# Designing a minibinder for a Thalassotalea euphylliae STAS domain-containing protein

Target, a STAS domain-containing protein from Thalassotalea euphylliae: MFKAHCDYEISISDSIMYTTMRGVWNVEGVQQYFEDIKLKAEFVRHQPWVRIADTLEFEGGAMELMDALKEIQAWSLSNNCRYLFLVAPKPMNKTILDMHQATYENMKYVYSMEEAVSQAKAILKEK

Starting binder: MMIINLTNEDFKGFRENQIYLFLLKDTFTPEQLAEITFIVEATGETYTVDELQELHREYIEERRQ

Predicted structure:
């Protein structure tokens, strides 16, 4: 229970960091993930980059994870990340989604990897 | 006070995937969340955010044995 519990992959292509999260996580797992993201970000952080986080198989964990996950994106924005796309399994409640999209300039939920990649490339093209 | 209507698919999403709960907590302040009532359209059953979170935790526990 106190060991890191997390299942993820991280890859980088064309200034896009692709992360995939699976299963149930603990805070130690999020900390390990964050350390690996910082290490991998060394390949991109000196120019504009985008993160696409695939959460289709992510099952969550305690709500304390949310603060730890927010620290990852705060760090990323301070290190030249321009956007976070969260790939979610299905369109979410329209009322909630509309309010979220009106609130955040640098984060968006999308419902396919294809949509995420298309928008990430557009952002990086329009520096 | 705010009422948010949930389709069956919305409700299934909150139960089965924590990203839906993260969306809620990213979107609303704690004070706003405390004032929301979620109503499942098909049944008329109501839930608070805390009750949705408990349903998700129970779902995860059942799957992990």
């Amino acid at each position: 229970m106190f060991k890191a519990h997390c299942d993820y992959e991280i890859s980088i292509s064309d200034s896009i960091m692709y992360t995939t999260m699976r299963g149930v996580w603990n805070v130690e797992g999020v900390q390990q993930y964050f350390e690996d993201i910082k290490l991998k970000a060394e390949f991109v952080r000196h120019q504009p980059w985008v993160r696409i986080a695939d959460t289709l198989e992510f099952e969550g964990g305690a709500m304390e994870l949310m603060d730890a996950l927010k620290e990852i994106q705060a760090w990323s924005l301070s290190n030249n990340c321009r956007y976070l796309f969260l790939v979610a399994p299905k369109p979410m409640n329209k009322t909630i989604l509309d309010m979220h999209q009106a609130t955040y300039e640098n984060m968006k939920y999308v419902y396919s990897m294809e949509e995420a990649v298309s928008q990430a490339k557009a952002i990086l093209k329009e520096k | 006070m705010m009422i948010i209507n949930l389709t069956n698919e919305d409700f299934k999403g909150f139960r089965e995937n924590q990203i839906y709960l993260f969306l809620l907590k990213d979107t609303f302040t704690p004070e706003q969340l405390a004032e929301i009532t979620f109503i499942v359209e098909a049944t008329g059953e109501t839930y608070t955010v805390d009750e949705l979170q408990e349903l998700h935790r129970e779902y995860i526990e059942e799957r992990r044995q």

Every structure and every change in binding here comes from computation, not from experiment.

## 1. Candidate E9->D + T27->L

Problem: Binder E9, in helix 1, grazes target K90, while T27, in helix 2, rests on target I96, M99 and H100. What do a shorter acid and a leucine do?

Solution: The model finds binding about as likely as before, so the starting design remains the reference. D9 has no steady partner. L27 keeps M99 and H100 but loses I96, so extra hydrophobicity seems to add little.

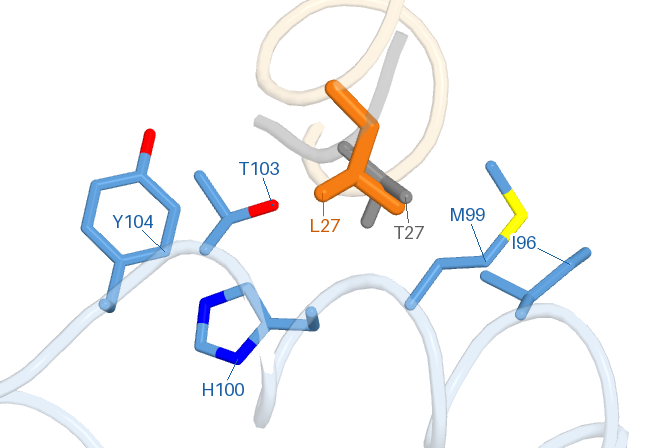
T27->L near target I96, M99 and H100, with the old side chain gray, the new one orange and the target's residues blue. Here and below, any dashes link polar atoms that lie close in one sampled model; only those that persist from model to model count as bonds in the text.

## 2. Candidate T27->F

Problem: Can an aromatic ring take over binder T27's contacts with target I96, M99 and H100?

Solution: This candidate is less likely to bind, by the model, and has no reliable pose. The ring may be too bulky to fit against the target helix.

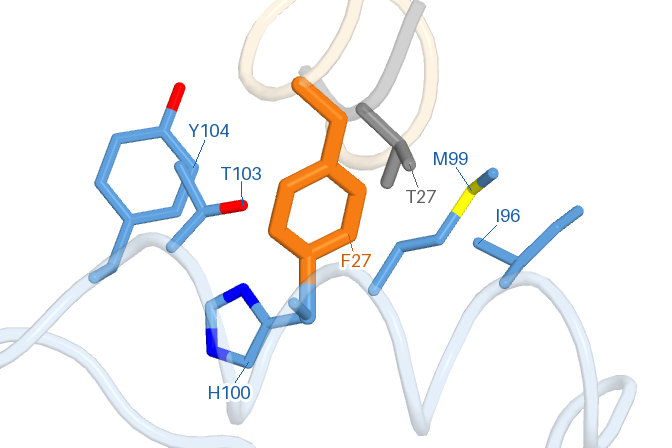
T27->F beside target I96, M99 and H100.

## 3. Candidate E9->K + R63->K

Problem: Binder E9 brushes target K90, and R63, in helix 4, forms a salt bridge with target E59. What if both become lysine?

Solution: The predicted chance of binding hardly moves. K9 settles against target P91, and K63 keeps the bridge, suggesting that either positive side chain serves.

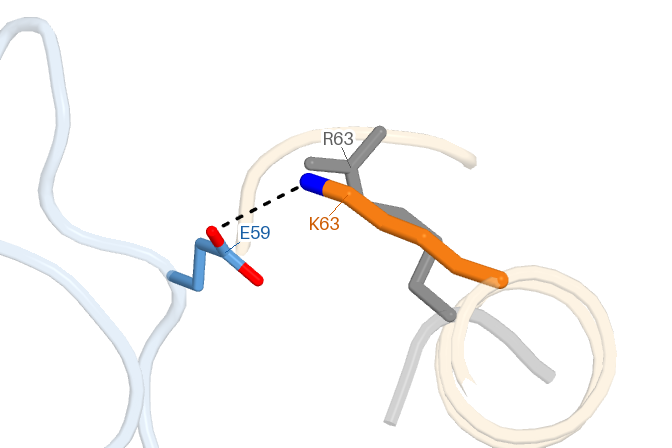
R63->K next to target E59.

## 4. Candidate F38->R

Problem: Binder F38, in strand 2, makes only glancing contact with target I96. What happens with arginine there?

Solution: Binding becomes far less likely in the model, which finds no dependable pose. So faint a contact cannot explain that; F38 may instead support the binder's own fold.

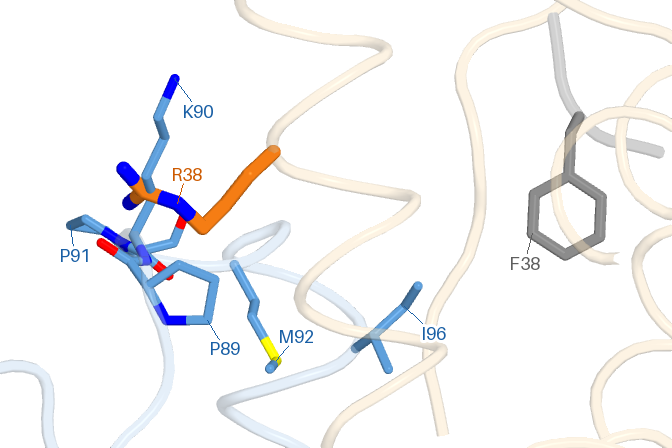
F38->R, laid onto the earlier pose, near target M92 and I96.

## 5. Candidate N17->H

Problem: Binder N17, in the loop before helix 2, skims target T55, L56, F58 and P89. How does histidine compare?

Solution: The model rates this candidate more likely to bind, and it becomes the reference. H17 packs against P89, although binder Q18 loses its hydrogen bond to the target G61 backbone. A flat ring probably suits proline's surface better than a small amide does.

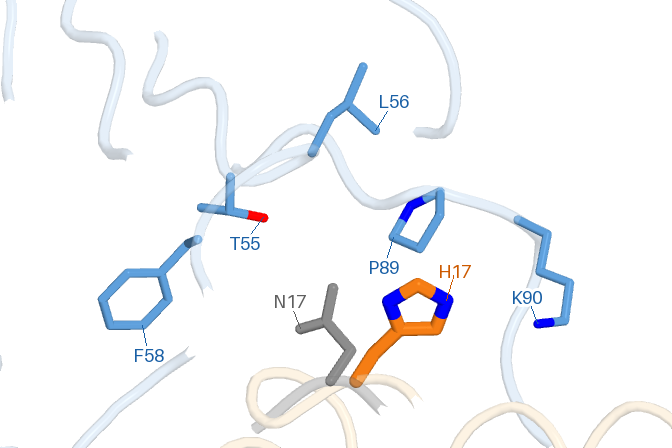
N17->H among target T55, F58 and P89.

## 6. Candidate Y20->H

Problem: Binder Y20, in helix 2, lies on target P89 and M92 and hydrogen-bonds to the K90 backbone. What does a smaller ring change?

Solution: Predicted binding grows more likely, and H20 joins H17 in the reference. It keeps M92 and hydrogen-bonds to the P89 backbone, while binder I19 gains contact with P89. The compact ring may let this target loop nestle closer.

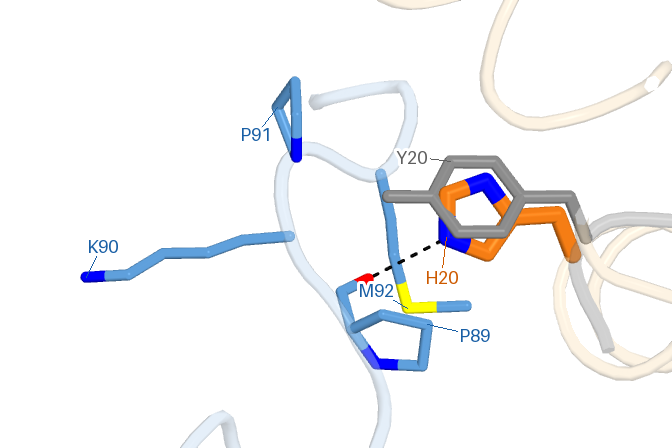
Y20->H beside target P89, K90 and M92.

## 7. Candidate Q18->E + I19->L

Problem: In helix 2, binder Q18 touches target F58 and G60, and I19 touches target T55, P89 and Y109. How do two close relatives fare?

Solution: The pair is less likely to bind, according to the model. E18 loses F58, and L19 trades P89 for target A88 and M92. An acid near target E59 could be unfavorable, but the two effects cannot be separated.

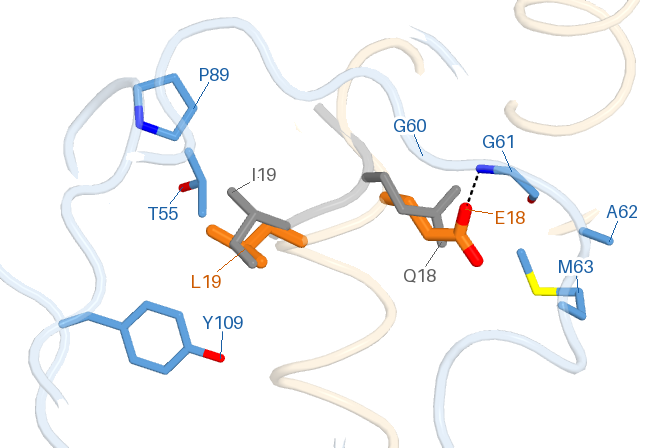
Q18->E + I19->L with target T55, G60, P89 and Y109.

## 8. Candidate K25->R

Problem: Binder K25, in helix 2, leans on target M63 and M66. Does the kind of positive side chain matter?

Solution: By the model, binding is neither more nor less likely. R25 touches only M63. Methionines offer no opposite charge, so arginine presumably has little to gain.

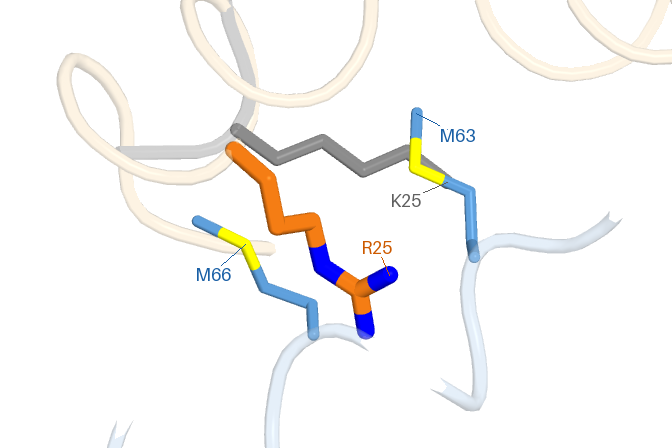
K25->R against target M63 and M66.

## 9. Candidate D10->G

Problem: Binder D10, in helix 1, packs against target N93 and hydrogen-bonds to it. What follows from removing the side chain?

Solution: The model makes binding far less likely. G10 holds no steady contact, and binder H20 loses its bond to the target P89 backbone. D10 looks like a polar anchor, though glycine may also loosen the helix.

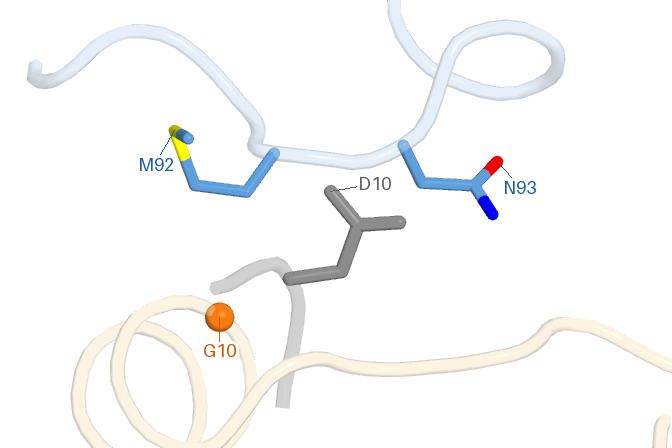
D10->G near target M92 and N93.

## 10. Candidate F28->M + R63->A

Problem: Binder F28, just after helix 2, covers target I96 and M99, while R63 pairs with target E59. What do methionine and alanine do here?

Solution: Together they leave the design much less likely to bind in the model. M28 keeps only M99, binder T27 also loses I96, and the salt bridge disappears. Either mutation could be responsible.

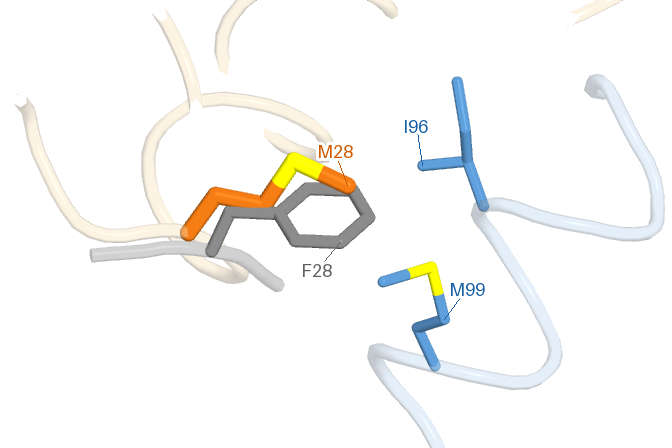
F28->M beside target I96 and M99.

## 11. Candidate T27->N

Problem: How does an amide behave where binder T27 meets target I96, M99 and H100?

Solution: The predicted likelihood of binding falls sharply. N27 adds a hydrogen bond to the H100 backbone, but both it and binder F28 lose I96. The leucine candidate lost those contacts without a penalty, so burying a polar amide is the likelier cost.

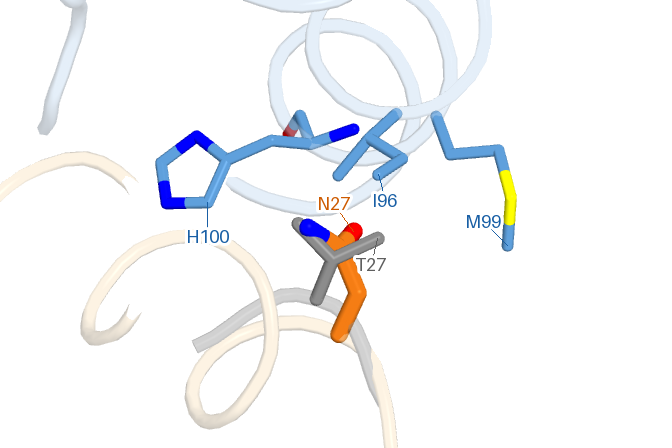
T27->N with target I96, M99 and H100.

## 12. Candidate I4->W + E9->Y

Problem: Binder I4, in strand 1, sits on target I96, and E9 now touches target P91. What comes of two large aromatics?

Solution: This candidate is far less likely to bind, by the model, and its pose shifts. W4 contacts target N93 and I96, Y9 finds no lasting partner, and binder N5 and D10 lose their hydrogen bonds to N93. Added bulk may displace those anchors, though neither mutation is tested alone.

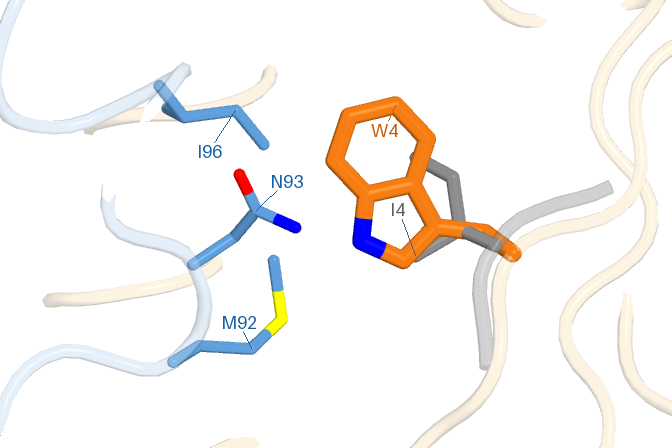
I4->W near target N93 and I96, with the old binder laid onto the new pose.

## 13. Candidate I4->K

Problem: What if binder I4, resting on target I96, becomes lysine?

Solution: The model sees about the same chance of binding. K4 merely grazes target M99, and binder N5 loses its backbone bond to target N93. Binder L24 picks up I96, perhaps compensating.

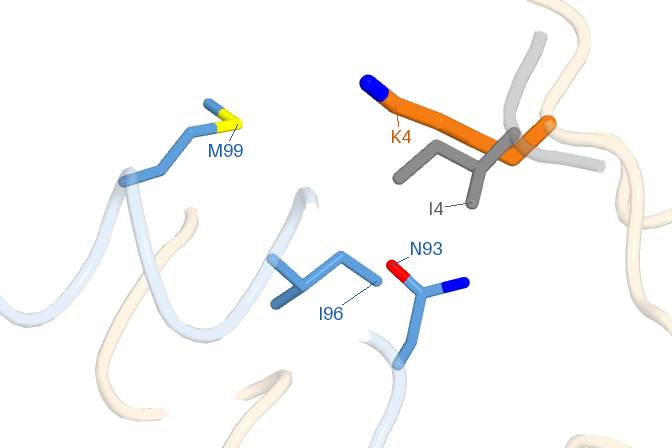
I4->K near target N93, I96 and M99.

## 14. Candidate F14->P + R63->K

Problem: Binder F14, in helix 1, lightly touches target I96, and R63 bridges to target E59. How do proline and lysine fare?

Solution: Binding is predicted to be less likely. P14 brushes E59, K63 keeps the bridge and touches target V24, and binder H17 and H20 lose their contacts with target P89. Since K63 was tolerated in candidate 3, suspicion falls on proline distorting the helix.

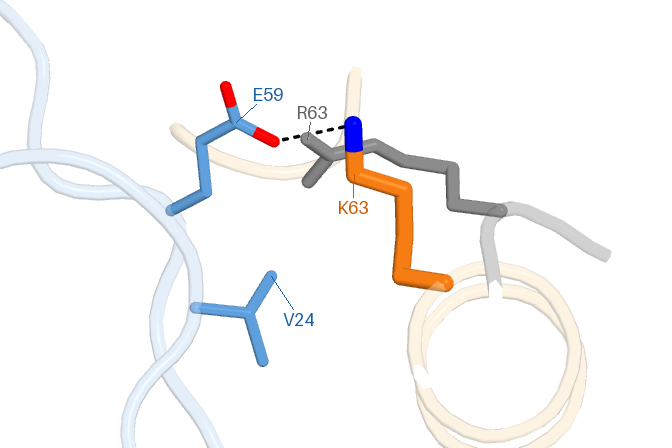
R63->K with target V24 and E59, the old binder laid onto the new pose.

## 15. Candidate Q18->A + K25->Y

Problem: Binder Q18 lies against target F58 and G60, and K25 against target M63 and M66. What happens when one shrinks and the other turns aromatic?

Solution: The model judges this design far more likely to bind, and both mutations enter the reference. A18 touches target F58 and E59, Y25 lies on both methionines, and binder E9 gains a salt bridge with target K90. Alanine may fit the loop more snugly, and aromatic rings generally pair well with methionine, but neither can be credited alone.

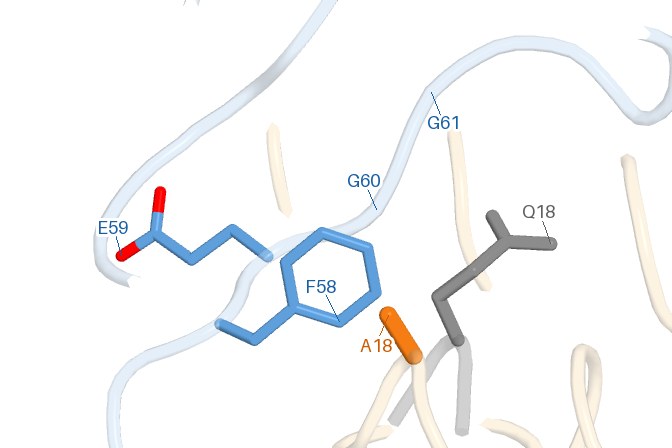
Q18->A against target F58, E59 and G60.

## 16. Candidate F22->L + L23->M

Problem: Midway along helix 2, binder F22 contacts target F58, G60, L65, M66 and L69, and L23 contacts target M92, I96, L97, H100 and Y109. Are other hydrophobic residues interchangeable with them?

Solution: The swap makes binding less likely, by the model. L22 retains only F58 and M66, and M23 loses H100. Shape probably matters here as well as hydrophobicity.

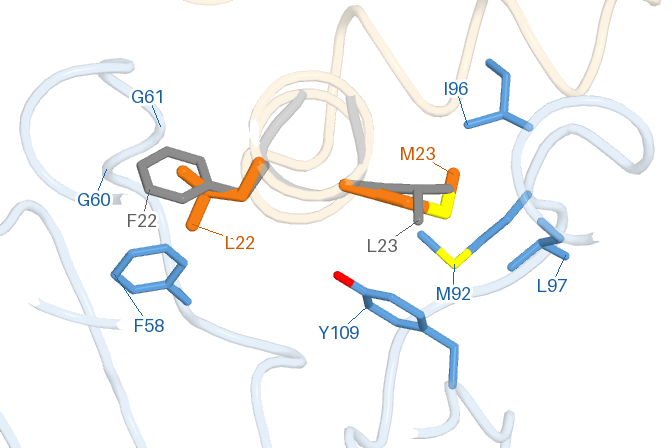
F22->L + L23->M among target F58, M92, I96, L97 and Y109.

## 17. Candidate D26->M

Problem: Binder D26, in helix 2, touches target M66 and hydrogen-bonds to target H100 and Y104. What does methionine offer instead?

Solution: The modelled likelihood of binding drops. M26 reaches target K70 and M107 and keeps the backbone bond to Y104, but the side-chain hydrogen bonds vanish. Extra packing apparently cannot replace them.

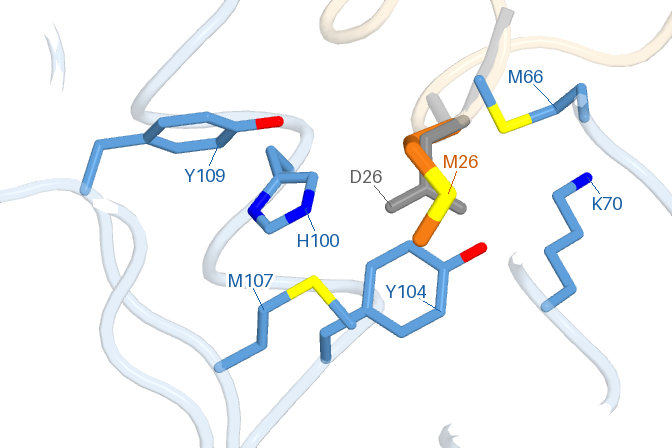
D26->M with target M66, K70, H100, Y104 and M107.

## What this target wants

The best design is candidate 15, carrying N17->H + Y20->H + Q18->A + K25->Y. By the model, it is far more likely to bind than the starting binder.

Final binder: MMIINLTNEDFKGFREHAIHLFLLYDTFTPEQLAEITFIVEATGETYTVDELQELHREYIEERRQ

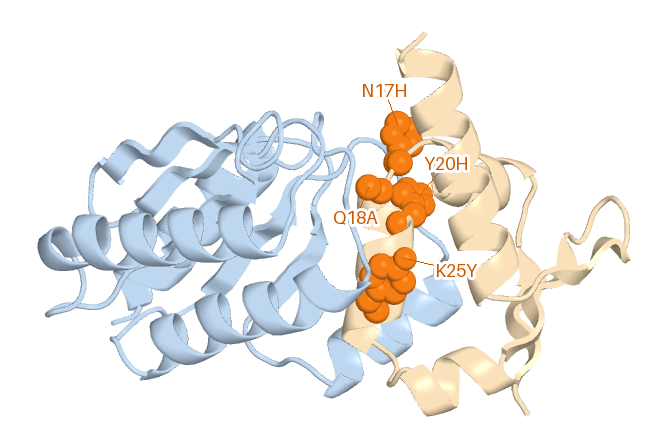
The final complex, with the target pale blue, the binder pale orange and the mutated side chains as orange spheres.

The predictions favor an interface built on binder helix 2. F22 and L23 fill the hydrophobic surface running from target F58 and M66 to I96 and Y109, with binder I19 and F28 at either end. Histidines at binder positions 17 and 20 suit the target's P89 to M92 loop, and a small residue at 18 with an aromatic at 25 is favored as a pair. Binder D10 and D26 supply polar anchors, the first to target N93 and the second to H100 and Y104.

Binder position 27 appears to want a modest side chain with nonpolar surface, such as threonine or leucine, while 4, 9 and 63 tolerate some substitutions. The predictions argue against removing either aspartate anchor, placing phenylalanine or asparagine at 27, putting arginine at 38 and, less certainly, adding proline to helix 1 or large aromatics at both 4 and 9.